# Nanobody variants against a phage tail assembly chaperone

Our target is a phage tail assembly chaperone: MAGKIKFTLTPQPTFKHKVPMPIPGAGFAEVEITFKHRSKAEFKEFMERAKEQDDDVALVMDVASGWELQEPFDQEHVGKLVDSYVGAARAIFTAYVDELIKARVGN

Our starting binder is this nanobody, numbered sequentially along its chain: QLQLVESGGGLVQAGGSMRLSCAASRNIGLFVMGWHRQAPGKQRELVAKIFFGVINYADSVKGRFTISRDNTKNTVYLQMNSLKVEDTAVYYCAARLLGSRESYWGQGTQVTVSS

Predicted structure:
């Protein structure tokens, strides 16, 4: 019961969520990602960009601003992530959209 | 990978309606799905695309055509109303996985609009 976030009309600029990252041959490992909060209008604009996005790194950098990993969150290290784990960008995107839709529906 | 099969094409009178279907061989939730068409002697052009709830239409079909999808059936539809002779073309279903440059194409279905 401790640590419940109080609902306000001004949401936090980011939120954290654990993303199940696919590990080839080994199932999944959870990695906590710091995601960018987006209003309804901002989310619509993001989805328009995402529809045209063919670059995994750009996709990740658009939705997130940090992670729990020891490495810095930047284009170089996100590049290493998506190169090493082919499904990572899509796993991150799916978790992002699911959390934003879920939050808008009001669980 | 991903196989796409179009159906529903054929001959229709100008002013008529027709619905095209595109059945995918696997889940399409993370694909940008679309319809393209190629008229005789012309280059292939985008007609419509859909990604989640985000939809784009070519100006020439806005208000007449509606793209939709049913993820439970792995199927994308194109409802074509108020058809014109200039809509005559082979219509292709297309898919691109989010974050990838790789595209998948169906074999196409002929739509012929007679005056």
């Amino acid at each position: 019961m401790a640590g419940k976030i109080k609902f306000t009309l001004t949401p936090q600029p980011t939120f954290k969520h654990k993303v199940p990252m696919p590990i080839p041959g080994a199932g999944f490992a959870e990695v906590e990602i710091t995601f960018k909060h987006r209003s309804k209008a901002e989310f619509k604009e993001f989805m328009e960009r995402a529809k045209e996005q063919d670059d995994d790194v750009a996709l990740v950098m658009d939705v997130a601003s940090g992670w729990e990993l020891q490495e810095p969150f930047d284009q170089e290290h996100v590049g290493k992530l998506v190169d090493s784990y082919v499904g990572a960008a899509r796993a991150i995107f799916t978790a992002y959209v699911d959390e934003l839709i879920k939050a808008r529906v009001g669980n | 990978q991903l196989q796409l099969v179009e159906s529903g094409g054929g001959l229709v009178q100008a002013g008529g309606s027709m619905r095209l279907s595109c059945a995918a061989s696997r889940n399409i939730g993370l694909f940008v799905m679309g319809w393209h068409r190629q008229a005789p002697g012309k280059q292939r052009e985008l007609v419509a695309k859909i990604f989640f709830g985000v939809i784009n239409y070519a100006d020439s079909v806005k208000g007449r055509f509606t793209i939709s999808r049913d993820n439970t059936k792995n199927t994308v539809y194109l409802q074509m109303n108020s058809l014109k002779v200039e809509d005559t073309a082979v219509y292709y279903c297309a898919a691109r996985l989010l974050g990838s440059r790789e595209s998948y194409w169906g074999q196409g279905t002929q739509v012929t609009v007679s005056s």

Every structure and binding outcome here is a computed prediction, not a measurement.

## p.Val32Ile, p.Arg96Gln and p.Ser100Asp

We begin with binder Val32 in CDR1, which rests against target Lys51. In CDR3, Arg96 hydrogen-bonds to the backbone of target Lys51 and Gln53, and Ser100 grazes target Asp54.

Given p.Val32Ile, p.Arg96Gln and p.Ser100Asp, the variant is expected to fall far short of our baseline, the starting design. No reliable bound arrangement emerges. Lost hydrogen bonds or repulsion from target Asp54 could be responsible, but we cannot separate the three mutations.

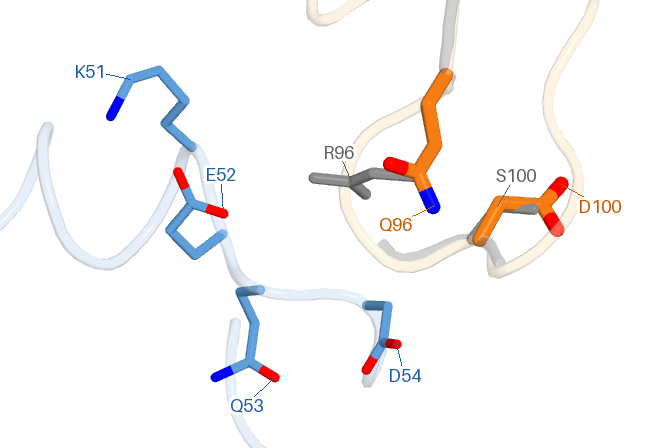
Here p.Arg96Gln and p.Ser100Asp are overlaid on the baseline pose, with old side chains gray, new ones orange, and target Lys51, Gln53 and Asp54 blue. Throughout, dashed lines are the polar contacts of just the one model drawn; some don't hold up in repeat predictions, and the text doesn't count them.

## p.Gly29Arg, p.Gly53Ile and p.Glu102Gly

Binder Gly29, Gly53 and Glu102 sit in CDR1, CDR2 and CDR3, respectively, and none keeps steady contact with the target.

Once p.Gly29Arg, p.Gly53Ile and p.Glu102Gly are made, the binder is predicted to grip far more tightly, and this becomes our baseline. Arg29 forms a salt bridge with target Asp98, while Ile53 and Gly102 find no lasting partner. The charge pair is a plausible explanation, though this variant does not isolate it.

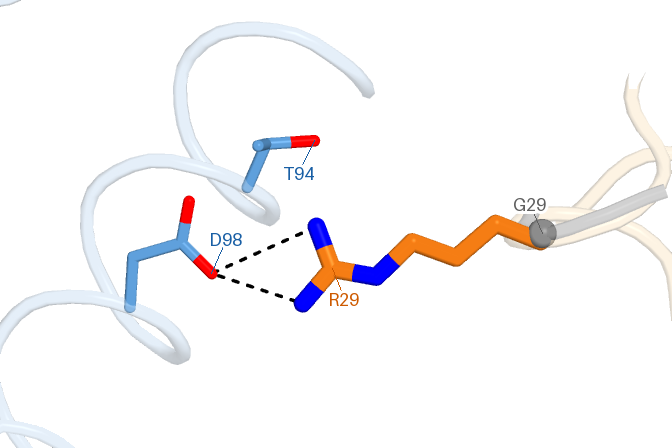
We see p.Gly29Arg beside target Thr94 and Asp98.

## p.Gly99Leu

In CDR3, binder Gly99 makes a backbone-to-backbone hydrogen bond with target Gln53. What happens when it acquires a side chain?

Carrying p.Gly99Leu, the binder is predicted to bind better, so the mutation joins the baseline. Leu99 nestles among target Gln53, Asp54, Asp56, Leu59 and Ala89, and binder Ile53 now reaches target Phe43. In exchange, binder positions 99 and 96 give up their hydrogen bonds to target Gln53, and Leu98 leaves target Ala50 and Leu59. Filling this space apparently outweighs those losses.

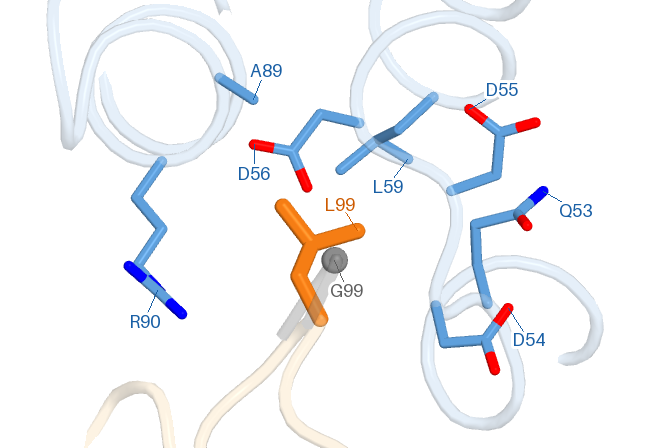
Target Gln53, Asp54, Asp56, Leu59 and Ala89 appear around p.Gly99Leu.

## p.Phe52Tyr, p.Ile53Glu and p.Ile55Thr

Now we turn to CDR2. Binder Phe52 lies against target Met47, Phe93, Val97 and Ile101, and Ile53 against target Phe43 and Lys44. Binder Ile55 has no consistent partner.

Together, p.Phe52Tyr, p.Ile53Glu and p.Ile55Thr leave predicted binding about unchanged, and the baseline stays. Tyr52 keeps all but target Ile101, Glu53 disengages, and Thr55 brushes target Glu48. Keeping an aromatic ring seems to matter more than keeping the contacts at binder position 53.

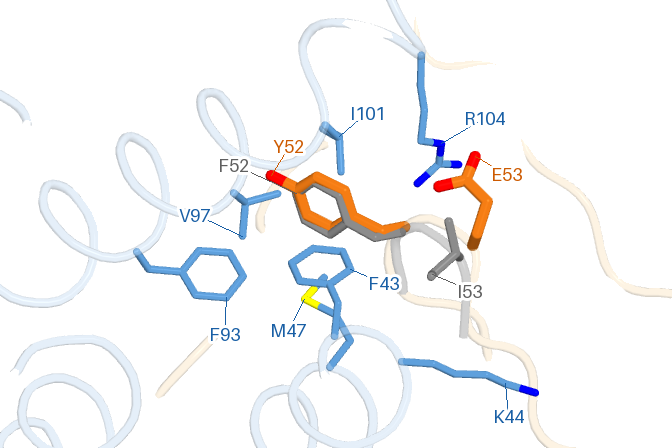
Here are p.Phe52Tyr and p.Ile53Glu with target Phe43, Lys44, Met47, Phe93 and Val97.

## p.Leu99Asn

Binder Leu99, which touches target Gln53, Asp54, Asp56, Leu59 and Ala89, becomes a polar residue of similar size.

Adding p.Leu99Asn should make binding much weaker. Asn99 hydrogen-bonds to target Asp56, restores the backbone bond to target Gln53 and still touches target Leu59. Elsewhere, binder Phe51 and Leu98 pick up target Ala50 and Arg96 regains target Gln53, while Ser100 loses its hydrogen bond to target Arg90. Notice that added hydrogen bonds guarantee nothing: polar groups must shed water to form them, and here they probably cannot replace leucine's packing.

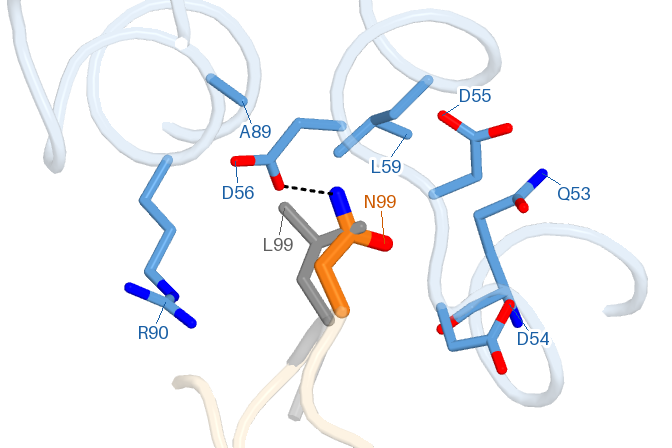
This view shows p.Leu99Asn with target Gln53, Asp56, Leu59 and Arg90.

## p.Ile53Tyr

Binder Ile53 leans on target Phe43 and Lys44. Given p.Ile53Tyr, the variant is expected to roughly equal the baseline, which we keep. Tyr53 holds on to target Phe43 alone, so the larger ring appears to offer no net benefit.

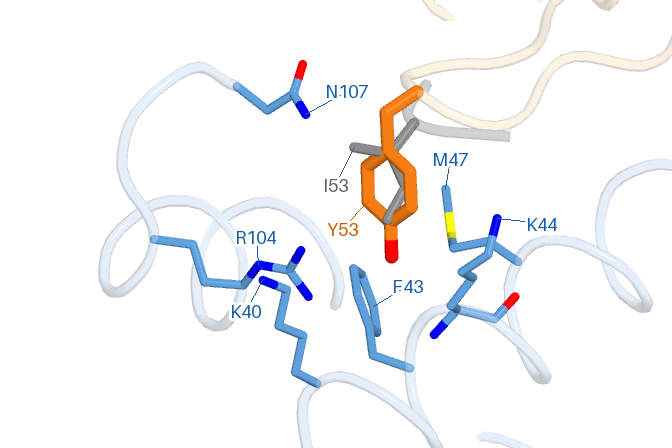
We see p.Ile53Tyr near target Phe43 and Lys44.

## p.Phe52Ser

Here a small polar side chain replaces the ring of binder Phe52, which covers target Met47, Phe93, Val97 and Ile101.

Once p.Phe52Ser is made, the binder is predicted to grip far more loosely than the baseline. It cannot be placed on the target with confidence. Presumably serine is too small and too polar to cover this hydrophobic helical surface.

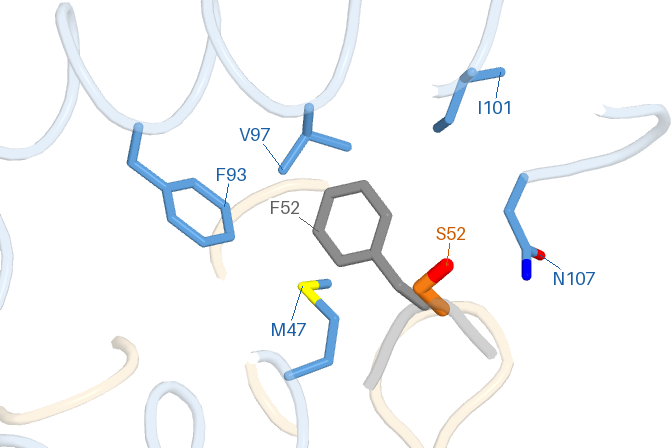
Overlaid on the baseline pose, p.Phe52Ser appears with target Met47, Phe93, Val97 and Ile101.

## p.Val54Arg

Also in CDR2, binder Val54 fits against target Met47, Glu48 and Lys51.

Carrying p.Val54Arg, the binder is predicted to bind far worse than the baseline. You might imagine a salt bridge to target Glu48, but we get no trustworthy pose. A long cationic side chain may crowd the site or repel target Lys51.

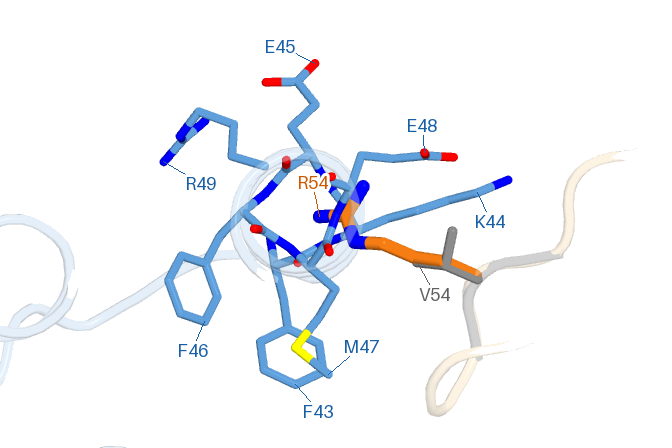
Here p.Val54Arg is laid onto the baseline pose near target Lys44, Met47 and Glu48.

## p.Arg29Gly, p.Phe52Tyr and p.Ile53Gly

Binder Arg29 pairs with target Asp98, Phe52 covers the hydrophobic patch around target Phe93, and Ile53 meets target Phe43 and Lys44.

Together, p.Arg29Gly, p.Phe52Tyr and p.Ile53Gly greatly weaken predicted binding. Neither glycine holds a contact, while Tyr52 keeps all of phenylalanine's partners. Since changes at binder positions 52 and 53 are tolerated together in an earlier variant, the missing salt bridge is our main suspect, although extra loop flexibility could contribute.

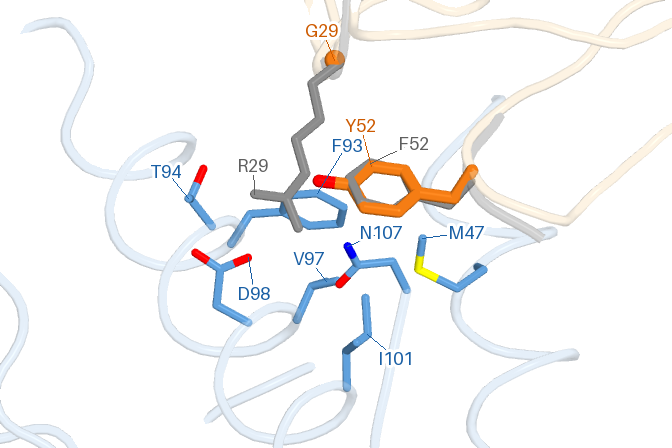
Target Met47, Phe93, Val97 and Asp98 accompany p.Phe52Tyr and p.Arg29Gly.

## p.Arg29Lys, p.Leu30Thr and p.Ile53Gln

Again we have binder Arg29 on target Asp98 and Ile53 on target Phe43 and Lys44, now joined by Leu30 of CDR1, which contacts target Phe93.

Adding p.Arg29Lys, p.Leu30Thr and p.Ile53Gln should make binding much weaker. Lys29 preserves the salt bridge and touches target Thr94, but Thr30 only skims target Arg90 and Thr94. Binder Gln53 disengages, and Ser100 loses its bond to target Arg90. So the charge pair is not sufficient, and losing leucine's hydrophobic contact may be part of the cost.

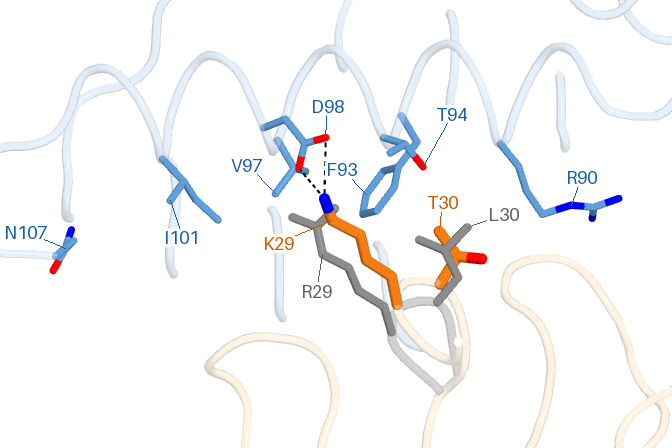
We see p.Arg29Lys and p.Leu30Thr with target Arg90, Phe93, Thr94 and Asp98.

## p.Arg29His

This time binder Arg29, the partner of target Asp98, changes alone. Given p.Arg29His, the variant is expected to fall short of the baseline. His29 only just reaches target Thr94 and Asp98. Histidine is shorter and mostly uncharged at neutral pH, so this supports a contribution from the salt bridge.

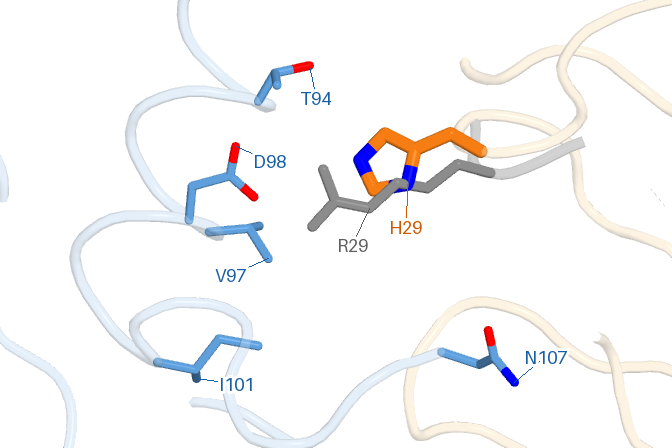
This view places p.Arg29His beside target Thr94 and Asp98.

## p.Phe51Thr, p.Phe52Leu and p.Leu99His

In CDR2, binder Phe51 presses on target Met47, Lys51 and Phe93, sharing the hydrophobic patch with Phe52. Binder Leu99 occupies the site by target Leu59 and Ala89.

Once p.Phe51Thr, p.Phe52Leu and p.Leu99His are made, the modelled grip is far looser than the baseline's. The pose is too uncertain to read. Removing both rings while making position 99 more polar likely strips away too much hydrophobic packing.

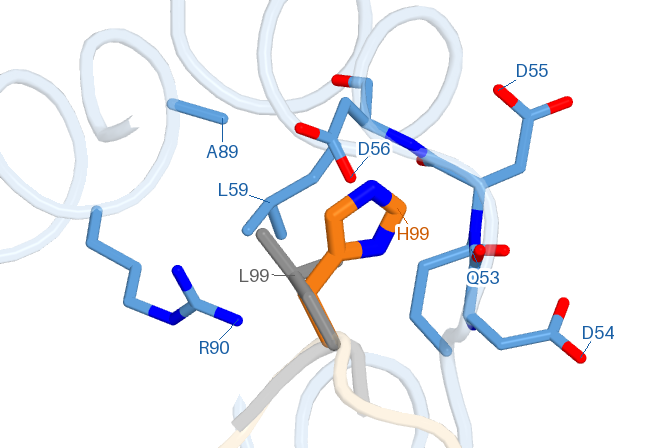
On the baseline pose, p.Leu99His is shown among target Gln53, Asp56, Leu59 and Ala89.

## p.Arg29Tyr, p.Val32Asp and p.Leu99Lys

Recall that binder Arg29 bridges to target Asp98, Val32 touches target Lys51, and Leu99 sits by target Asp54, Asp56 and Leu59.

Carrying p.Arg29Tyr, p.Val32Asp and p.Leu99Lys, the binder is computed to bind far worse than the baseline. The new charges look complementary to their neighbours, yet no dependable complex results. Burying them may be costly, and tyrosine cannot replace arginine's charge, but we cannot apportion the blame.

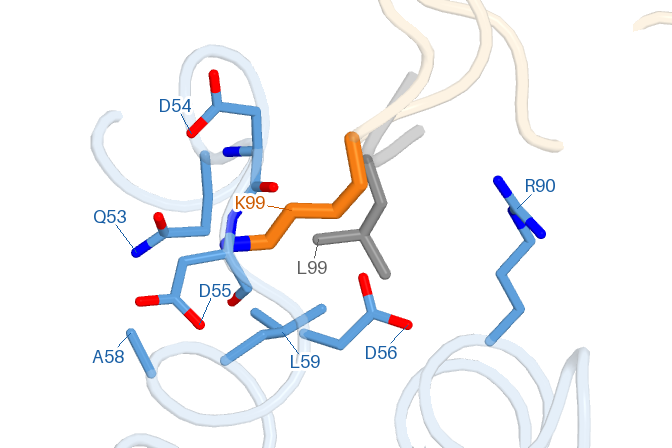
Here p.Leu99Lys is superimposed on the baseline pose with target Asp54, Asp56 and Leu59.

## p.Ile53Ser

We return to binder Ile53 and its contacts with target Phe43 and Lys44. The mutation p.Ile53Ser leaves predicted binding essentially unchanged, and the baseline keeps isoleucine. Ser53 makes no persistent contact, which suggests that this packing is dispensable.

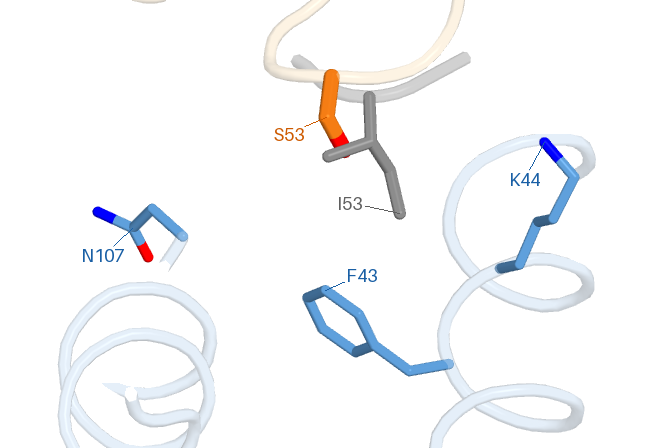
Target Phe43 and Lys44 are drawn beside p.Ile53Ser.

## p.Phe52Tyr

Now the only change is a hydroxyl on binder Phe52, the ring facing target Met47, Phe93, Val97 and Ile101.

Adding p.Phe52Tyr should make little difference to binding, so the baseline stands. Tyr52 lets go of target Ile101 and retains the rest. Either aromatic ring seems to cover the patch adequately.

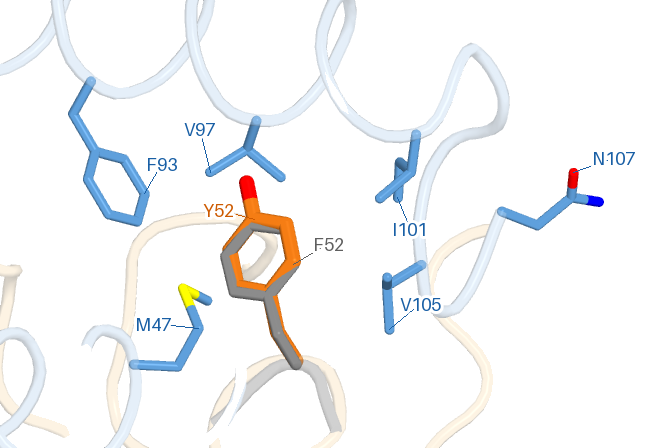
We see p.Phe52Tyr with target Met47, Phe93, Val97 and Ile101.

## p.Phe51Lys, p.Leu99Gln and p.Ser100Asp

Binder Phe51 contacts target Met47, Lys51 and Phe93, Leu99 reaches target Leu59 and its neighbours, and Ser100 hydrogen-bonds to target Arg90.

Given p.Phe51Lys, p.Leu99Gln and p.Ser100Asp, the variant is expected to fall far below the baseline. Without a convincing pose, we can only infer that any attraction between binder Asp100 and target Arg90 fails to offset the lost hydrophobic side chains.

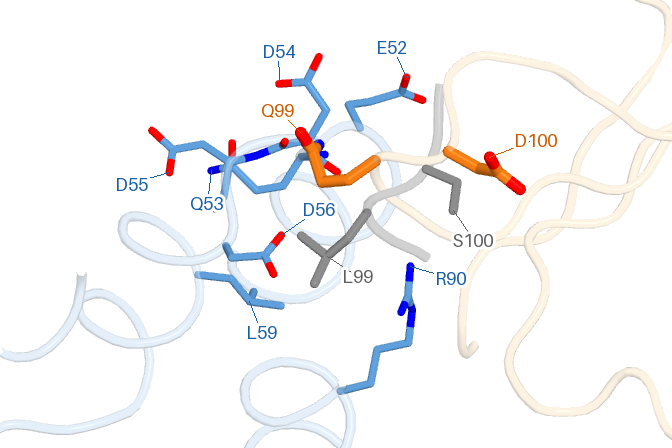
Laid onto the baseline pose, p.Leu99Gln and p.Ser100Asp appear with target Asp54, Asp56, Leu59 and Arg90.

## p.Leu30Ile, p.Phe52Tyr and p.Arg101Met

Binder Leu30 and Phe52 both touch target Phe93. In CDR3, Arg101 lies along target Asp54 and forms a salt bridge with it.

Once p.Leu30Ile, p.Phe52Tyr and p.Arg101Met are made, we expect a far looser grip. Ile30 shifts to target Arg90, Tyr52 loses target Ile101, and Met101 touches target Asp54 without the charge pairing. Because tyrosine alone is tolerated, suspicion falls on one or both of the other mutations.

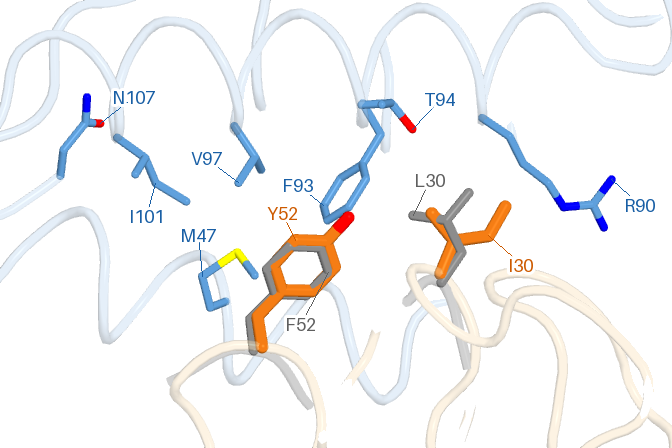
Here are p.Phe52Tyr and p.Leu30Ile with target Met47, Arg90, Phe93 and Val97.

## p.Phe52Leu

Binder Phe52, over target Met47, Phe93, Val97 and Ile101, now becomes aliphatic while staying hydrophobic.

Carrying p.Phe52Leu, the binder is predicted to bind worse than the baseline. Leu52 keeps the same partners as tyrosine does on its own, so losing target Ile101 does not explain the drop. The broad, flat face of a ring probably fits this surface better.

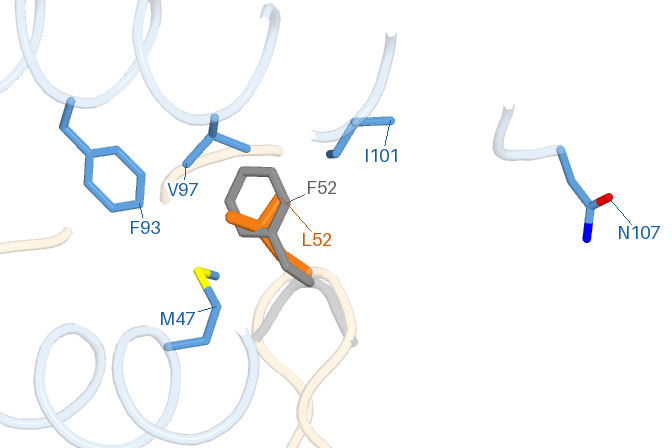
Target Met47, Phe93, Val97 and Ile101 are shown around p.Phe52Leu.

## p.Phe52Thr, p.Asn56Asp and p.Leu97Ser

Along with binder Phe52 on the hydrophobic patch, this variant changes Asn56 in CDR2, which hydrogen-bonds to target Lys51, and Leu97 in CDR3, which rests on target Arg90.

Together, p.Phe52Thr, p.Asn56Asp and p.Leu97Ser sharply weaken predicted binding, and the binder's placement is uncertain. By analogy with serine, threonine at position 52 could be enough to explain this, but the other mutations are not tested separately.

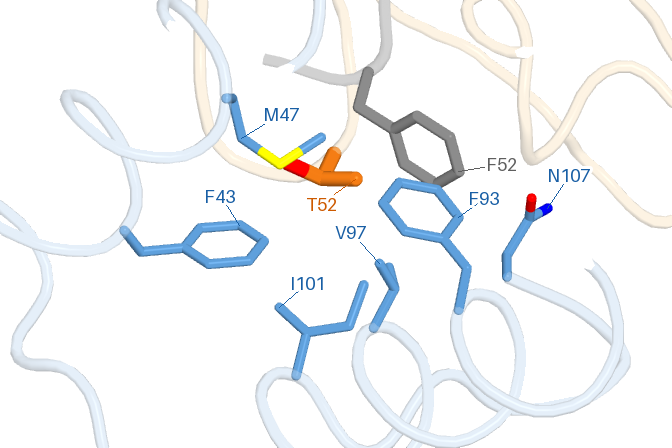
We see p.Phe52Thr overlaid on the baseline pose with target Met47, Phe93, Val97 and Ile101.

## What this target wants from a binder

Our best design carries p.Gly29Arg, p.Gly53Ile, p.Gly99Leu and p.Glu102Gly, and is predicted to bind far better than the start: QLQLVESGGGLVQAGGSMRLSCAASRNIRLFVMGWHRQAPGKQRELVAKIFFIVINYADSVKGRFTISRDNTKNTVYLQMNSLKVEDTAVYYCAARLLLSRGSYWGQGTQVTVSS

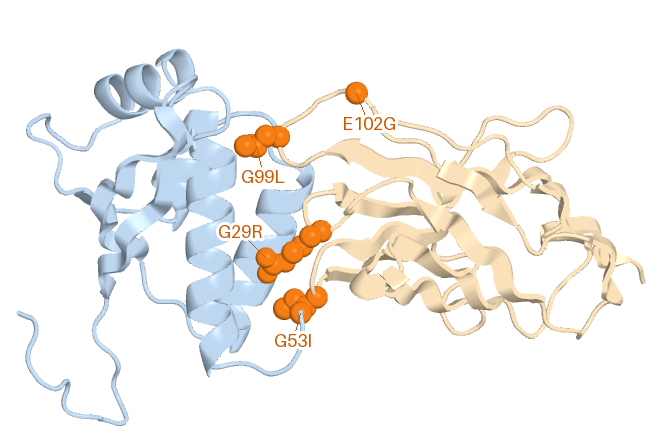
The whole final complex shows the target in pale blue and the binder in pale orange, with side chains that differ from the start as orange spheres.

The predictions favor hydrophobic packing supported by salt bridges. Single mutations make the clearest case at three binder positions: phenylalanine or tyrosine at 52, over target Met47, Phe93 and Val97; leucine at 99, beside target Leu59 and Ala89; and arginine at 29, reaching target Asp98. They also strongly favor compact valine over arginine at binder position 54, whereas position 53 accepts quite different side chains.

With less certainty, they favor keeping binder Leu30 and Phe51 on target Phe93, and binder Arg101 paired with target Asp54. The same holds for binder Val32, Asn56 and Arg96 around target Lys51, and binder Leu97 and Ser100 at target Arg90. These residues change only in combinations, so their individual worth remains open.

Finally, the predictions argue against a small polar residue at binder position 52, against removing the positive charge at 29, and against trading leucine's packing at 99 for hydrogen bonds.